# Fitting a nanobody to the antitoxin HigA

This site posed a problem of mixed chemistry: greasy side chains lay among acidic and polar ones on neighbouring helices, beside an arginine-bearing N-terminal stretch. A binder had to cover the nonpolar surface while accommodating the charges around it. The target was a bacterial HigA family addiction module antidote protein, and the binder was a nanobody.

Target: MFRRAVHPGEILQGELAELDVTPTEFARQVDVPPNRVSQIIAGKRSVTSDTALRFGHWFGVDPQFWLNLQAQFDLAAAEESVGAAVRALPTAPNLS

Starting nanobody: QVQLQESGGGLVQAGGSLRLSCAASGRTSDVYIMGWYRQAPGKERELVATIILFATAYYADSVRGRFTIARDNAKNTVYLQMNSLNPEDTAVYYCNAISTGSSLFGVDEYWGQGTQVTVSS

Predicted complex (target, then binder):
Amino acid sequence: MFRRAVHPGEILQGELAELDVTPTEFARQVDVPPNRVSQIIAGKRSVTSDTALRFGHWFGVDPQFWLNLQAQFDLAAAEESVGAAVRALPTAPNLS
Amino acid sequence: QVQLQESGGGLVQAGGSLRLSCAASGRTSDVYIMGWYRQAPGKERELVATIILFATAYYADSVRGRFTIARDNAKNTVYLQMNSLNPEDTAVYYCNAISTGSSLFGVDEYWGQGTQVTVSS
């Protein structure tokens, strides 16, 4: 399985290129400023719930797909930076 | 739950082509990555190709330019077109799918039972 964290913007860029739709035209169709799309593609802006709804509708997929990609990217980045330190912390006592 | 069914494996002469198919069934609306791994006897299972959403594909270096992965999300099916096959491609090929998990931010991973590809010299 390919498991590297992928920013949603990389996926968006690849899908638009396959469809021969420019980021500017895509932004127009989903009714957001073109800068938002370019920043997401560059990995500089996260996909939020509002954006996920717009992307999900346009692509005909569950908006949760976009939020899950963003969440997994963010979690992978956090794991890389603080994962070992966090695993050294205690867990909750057994509360059965 | 997602079930994966591979087809299209078989015996082929070196230089030949095969097309593998993998159909997903069950709760497929949450499946966002599909792909192929392979395992030759005595070797570890290795990534061959993955596809995210409709078109964004990644390939192992050993197959780049010879193999093409494509996904039909309407049919929940992924295909692997394998061209210019050589004996080093002989392996059991496994379909793989990744879905959003039942837990928050978890993922569920599913595997097919595998299909044998044998490339004769």

All structures and binding outcomes here were computed rather than measured. Numbering runs sequentially along each chain, not by an antibody scheme. Every edit was made in the nanobody and compared with the current lead, initially the starting sequence.

## Y32→V, T100→L and F105→G

Together, Y32→V, T100→L and F105→G were expected to weaken the complex greatly. The binder's Y32 had rested on target F65 and its F105 on target A71, while T100 had grazed target N68. The variant could not be placed reliably. Losing aromatic surface may have hurt, but no single edit could be blamed.

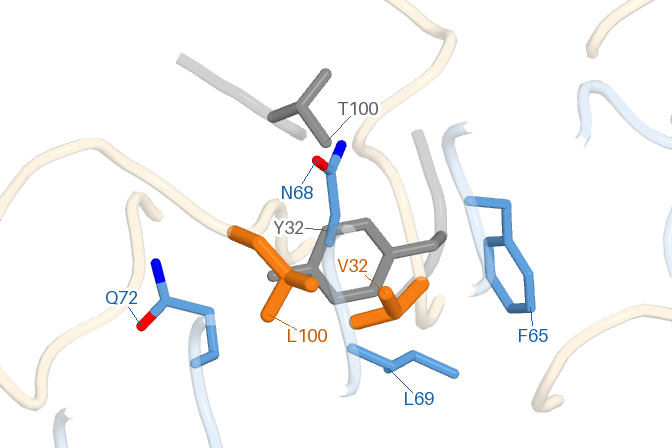
Y32→V and T100→L near target F65, N68, L69 and Q72, with old side chains gray, new ones orange and target residues blue. Dashes in these pictures mark polar contacts in a single prediction; a bond that most other predictions lack is treated as absent in the text.

## E109→R

When E109→R was introduced, predicted binding weakened. This CDR3 glutamate had made no lasting contact, and the variant's placement was uncertain. Repulsion from nearby target R3 was one possible cause.

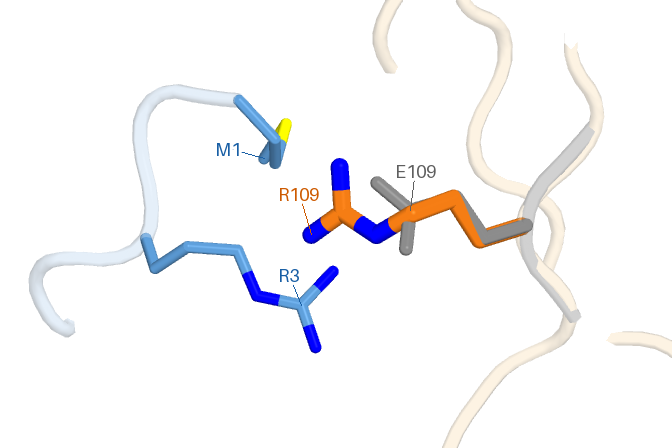
E109→R laid onto the earlier pose, with target M1 and R3.

## I33→T, I52→W and F105→Y

The design carrying I33→T, I52→W and F105→Y was predicted to bind far less strongly. Binder I52, in CDR2, had lain against target I11 and F65, I33 had brushed target M1, and F105 had met target A71. No dependable arrangement emerged. Tryptophan may have crowded the interface, although its effect was not isolated.

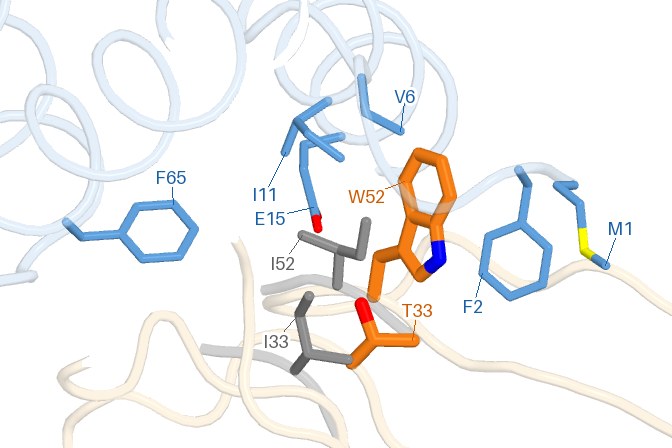
I52→W and I33→T with target M1, F2, I11 and F65.

## F54→V

F54→V left the binder's predicted affinity on par with that of the current lead. Valine kept this CDR2 position's backbone hydrogen bond to target E15 and its contact with target F59, but lost target V61. The binder shifted: its D30 gained a hydrogen bond to target N68, while its I52 left target F65. Gains and losses may have cancelled.

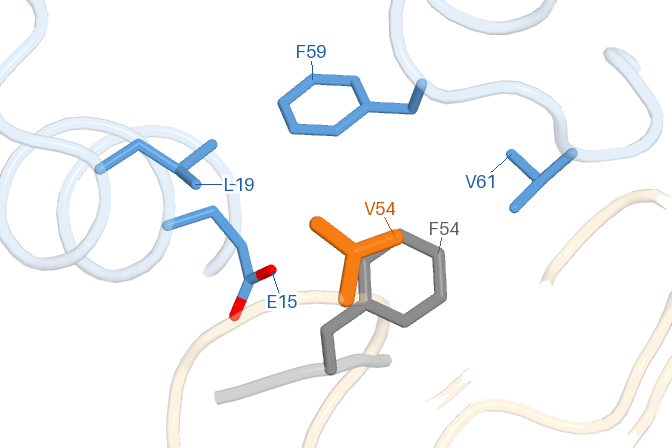
F54→V with target E15, L19, F59 and V61.

## Y58→H

The predicted effect of Y58→H on binding was negative. The binder's tyrosine had leaned on target F2 and R4 and hydrogen-bonded to target E10. With histidine, the model found no reliable fit. A smaller, more polar ring perhaps covered this patch less well.

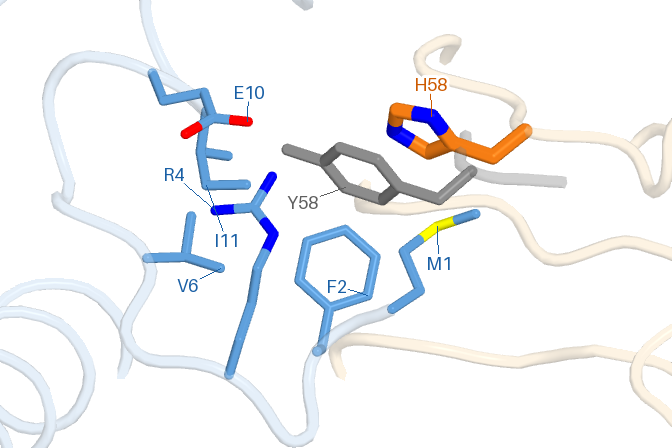
Y58→H with target F2, R4, V6, E10 and I11.

## V107→W

V107→W was expected to strengthen the complex greatly. Valine, in CDR3, had scarcely reached target Q72. Tryptophan spread across target F65, N68, L69 and Q72 and hydrogen-bonded to Q72, while the backbone of binder G106 bonded to target N68. The broad ring apparently covered helix surface that valine had left unused. This design became the current lead.

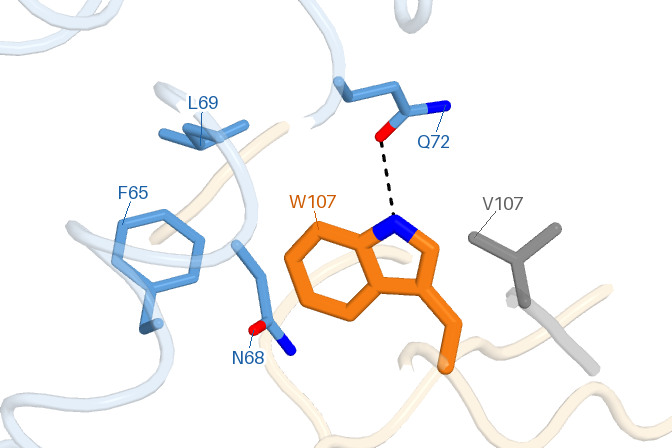
V107→W with target F65, N68, L69 and Q72.

## F54→I

With F54→I in the current lead, modelled binding weakened. Isoleucine, like valine, retained target E15 and F59 but lost V61. Binder T56 and Y58 also came away from target I11. The contacts did not clearly explain why such similar side chains fared differently, though they were tested in different leads.

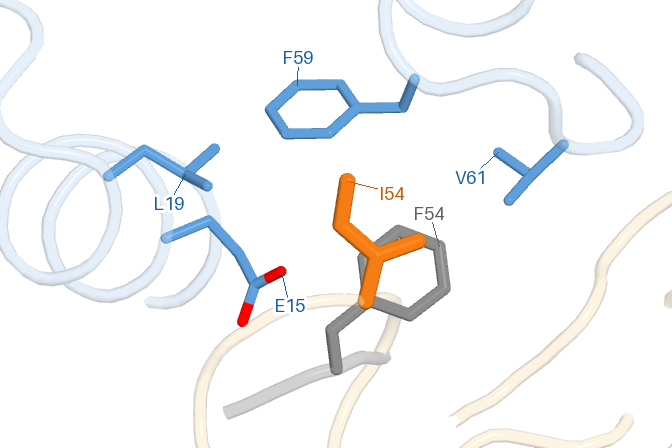
F54→I with target E15, L19, F59 and V61.

## I52→Y and E109→D

The variant with I52→Y and E109→D was predicted to bind more strongly. Tyrosine kept isoleucine's contacts with target I11 and F65 and extended to V6 and L69. Binder E109 had skimmed target R3, whereas aspartate made no persistent contact. Wider nonpolar coverage was a plausible explanation, but the edits were not tested separately. Both were carried forward.

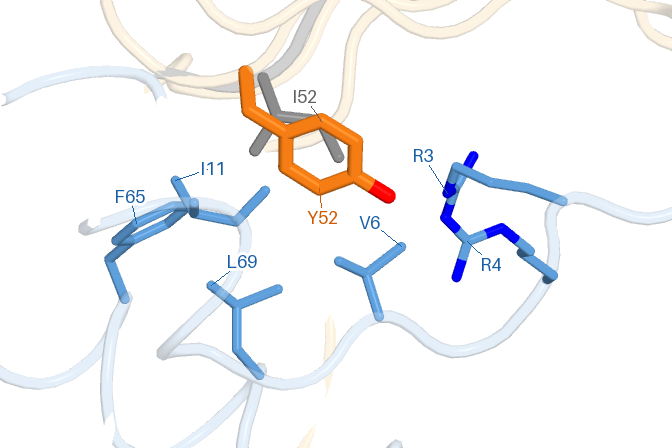
I52→Y with target V6, I11, F65 and L69.

## L53→T and Y58→N

L53→T with Y58→N gave a binder modelled as far looser than the current lead. Binder L53 had nestled among target I11, E15, V61, F65 and W66. Binder Y58 had covered target R4, V6 and I11 and hydrogen-bonded to E10. The variant had no trustworthy placement. Both replacements were smaller and more polar, so either could have cost hydrophobic packing.

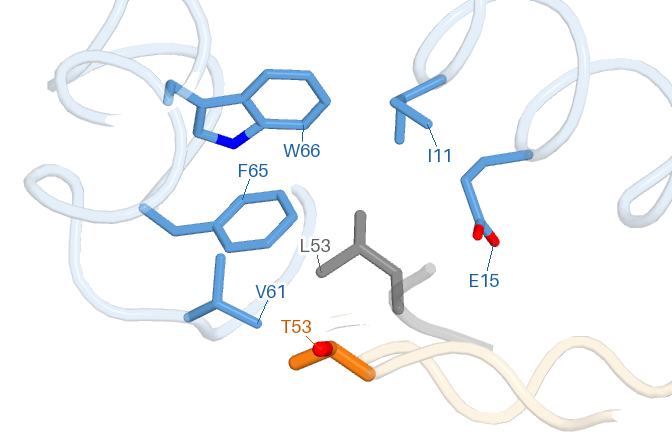
L53→T with target I11, E15, V61, F65 and W66.

## Y58→F

The computed effect of Y58→F on binding was positive. Removing the hydroxyl ended the hydrogen bond to target E10, and the ring lay against target V6, E10 and I11. Binder L47 gained a backbone hydrogen bond with target M1, and binder Y52 bonded to target R3, although W107 lost its bond to target Q72. Alongside the histidine result, this suggested that a nonpolar ring mattered more than hydrogen bonding here. The edit joined the current lead.

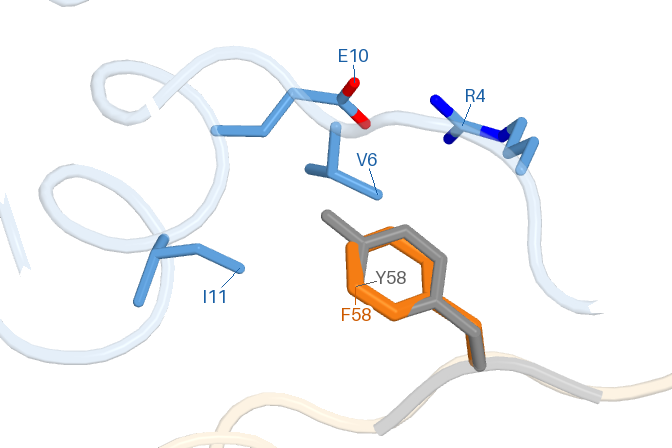
Y58→F with target R4, V6, E10 and I11.

## S99→T

S99→T was expected to leave the complex about as stable as before. Neither side chain at this CDR3 position engaged the target consistently, so the extra methyl group presumably had little to do. Binder T100 gained contact with target Q64, but the edit was not kept.

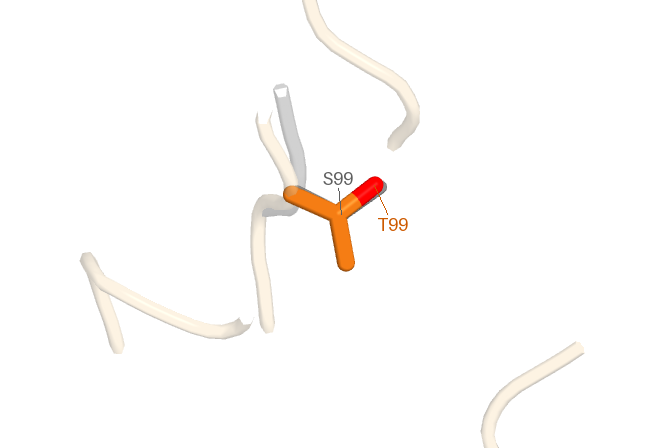
S99→T, with no target residue close enough to be drawn.

## L53→I and L104→W

When L53→I and L104→W were introduced, predicted binding fell sharply. Binder L53 had touched target I11, E15, F65 and W66, whereas isoleucine retained only F65. Binder position 104 lost its backbone hydrogen bond to target Q64, and binder L47 lost hold of target M1 and R3. Isoleucine branches closer to the backbone and may have fitted poorly, though tryptophan could also have contributed.

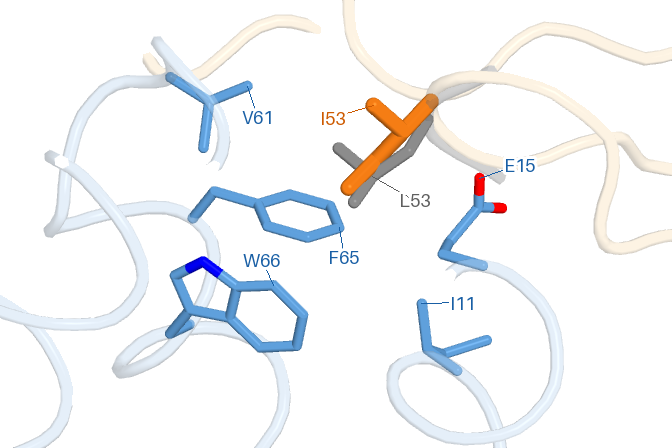
L53→I with target I11, E15, V61, F65 and W66.

## L104→H, F105→L and W107→F

The design combining L104→H, F105→L and W107→F was predicted to bind about as strongly as the current lead. Phenylalanine preserved tryptophan's contacts with target F65, N68, L69 and Q72, suggesting that a smaller aromatic could serve. Histidine lost the backbone bond to target Q64, and leucine lost a faint contact with target N68. None of these edits was retained.

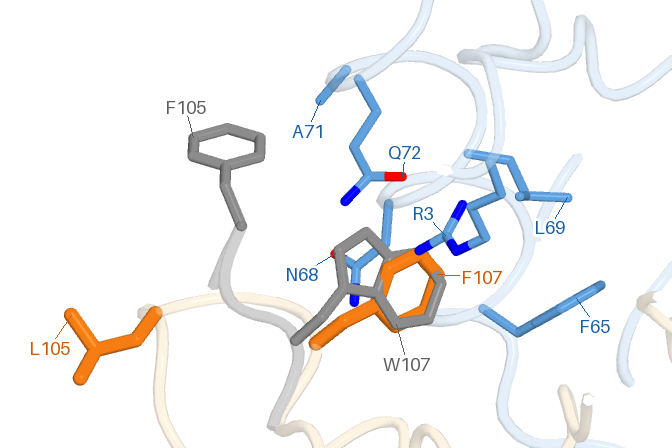
W107→F and F105→L with target F65, N68, L69 and Q72.

## F54→R, F105→G and G106→T

F54→R, F105→G and G106→T yielded a binder computed to be tighter than the current lead. Arginine lost contact with target V61 but kept the backbone bond to target E15. Glycine only grazed target Q64 and N68, and threonine preserved the backbone bond to N68.

Elsewhere, binder T100 gained a hydrogen bond to target D62, and binder D30 no longer sat close to that like charge. Arginine may have suited the acidic surroundings, but no salt bridge appeared and no edit could be credited alone. All were carried forward.

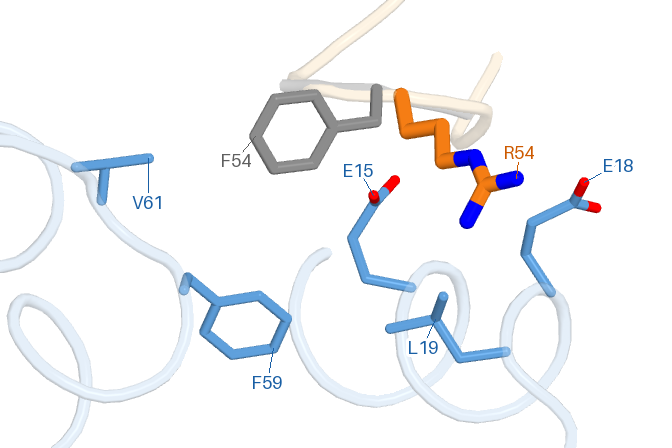
F54→R with target E15, E18, F59 and V61.

## I98→T

The predicted effect of I98→T on binding was roughly neutral. Both side chains rested against target R3. Binder D109 gained a salt bridge with R3 while binder T100 lost target D62, possibly an even trade. The current lead was unchanged.

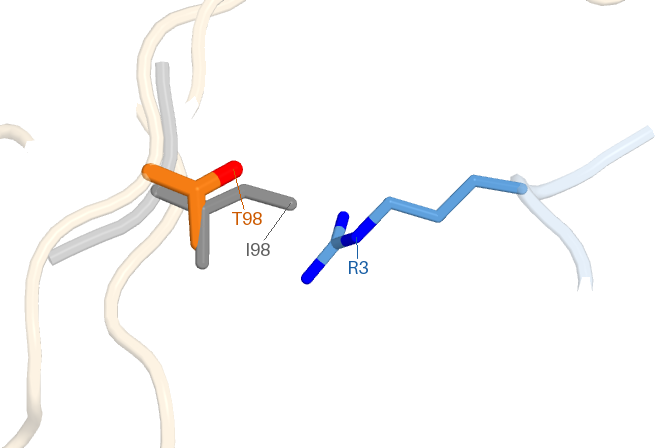
I98→T with target R3.

## L53→R

L53→R was expected to weaken the complex greatly. Arginine formed a salt bridge with target E15, touched V61 and kept F65, but gave up leucine's contacts with I11 and W66. Binder A55 also lost its backbone bond to target E15. The charge pair apparently could not repay the disrupted packing, and leucine stayed.

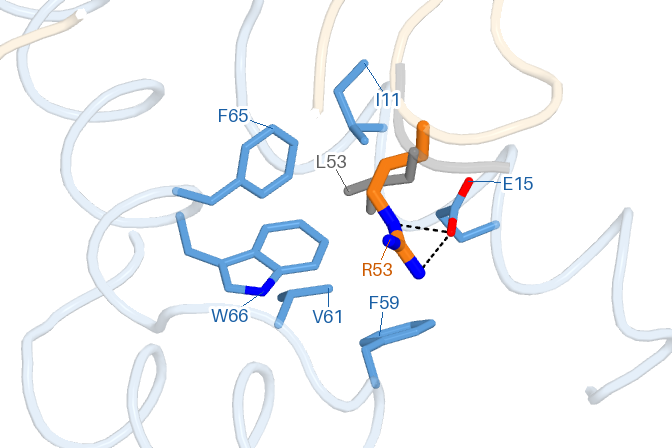
L53→R with target I11, E15, V61, F65 and W66.

## What the predictions favored

The best design carried I52→Y, F54→R, Y58→F, F105→G, G106→T, V107→W and E109→D. It was predicted to bind far better than the starting nanobody, with a confidently modelled interface.

Final nanobody: QVQLQESGGGLVQAGGSLRLSCAASGRTSDVYIMGWYRQAPGKERELVATIYLRATAFYADSVRGRFTIARDNAKNTVYLQMNSLNPEDTAVYYCNAISTGSSLGTWDDYWGQGTQVTVSS

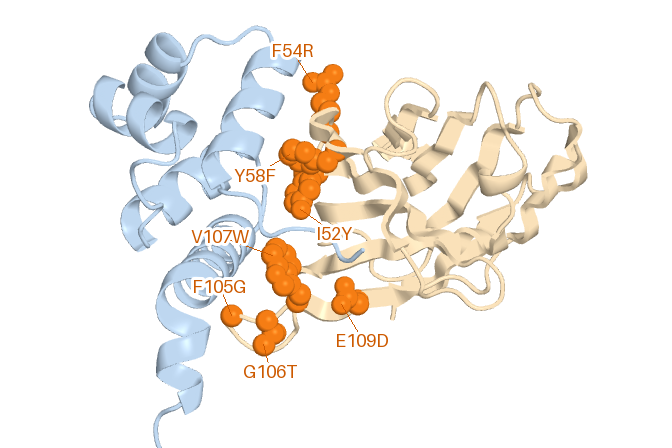
The whole final complex, with the target pale blue, the binder pale orange and side chains that differ from the start as orange spheres.

The predictions favored broad hydrophobic coverage around target I11, F65 and L69. In the binder, that meant leucine at 53, phenylalanine at 58 and an aromatic at 107, where tryptophan gave the largest isolated gain. Tyrosine at 52 fitted the same pattern, though it arrived with another edit, and the unchanged Y32 also covered target F65.

Polar contacts framed this core. The binder's backbone at 54–56 and the T56 side chain bonded to target E15, its backbone at 106 to target N68, and T100 to target D62. Binder positions 98 and 99 tolerated threonine, and 105 did not need a ring in the final design.

The predictions argued against arginine at binder positions 53 and 109, histidine at 58 and isoleucine at 54. Every design that replaced L53 fared far worse, even the one that gained a salt bridge there.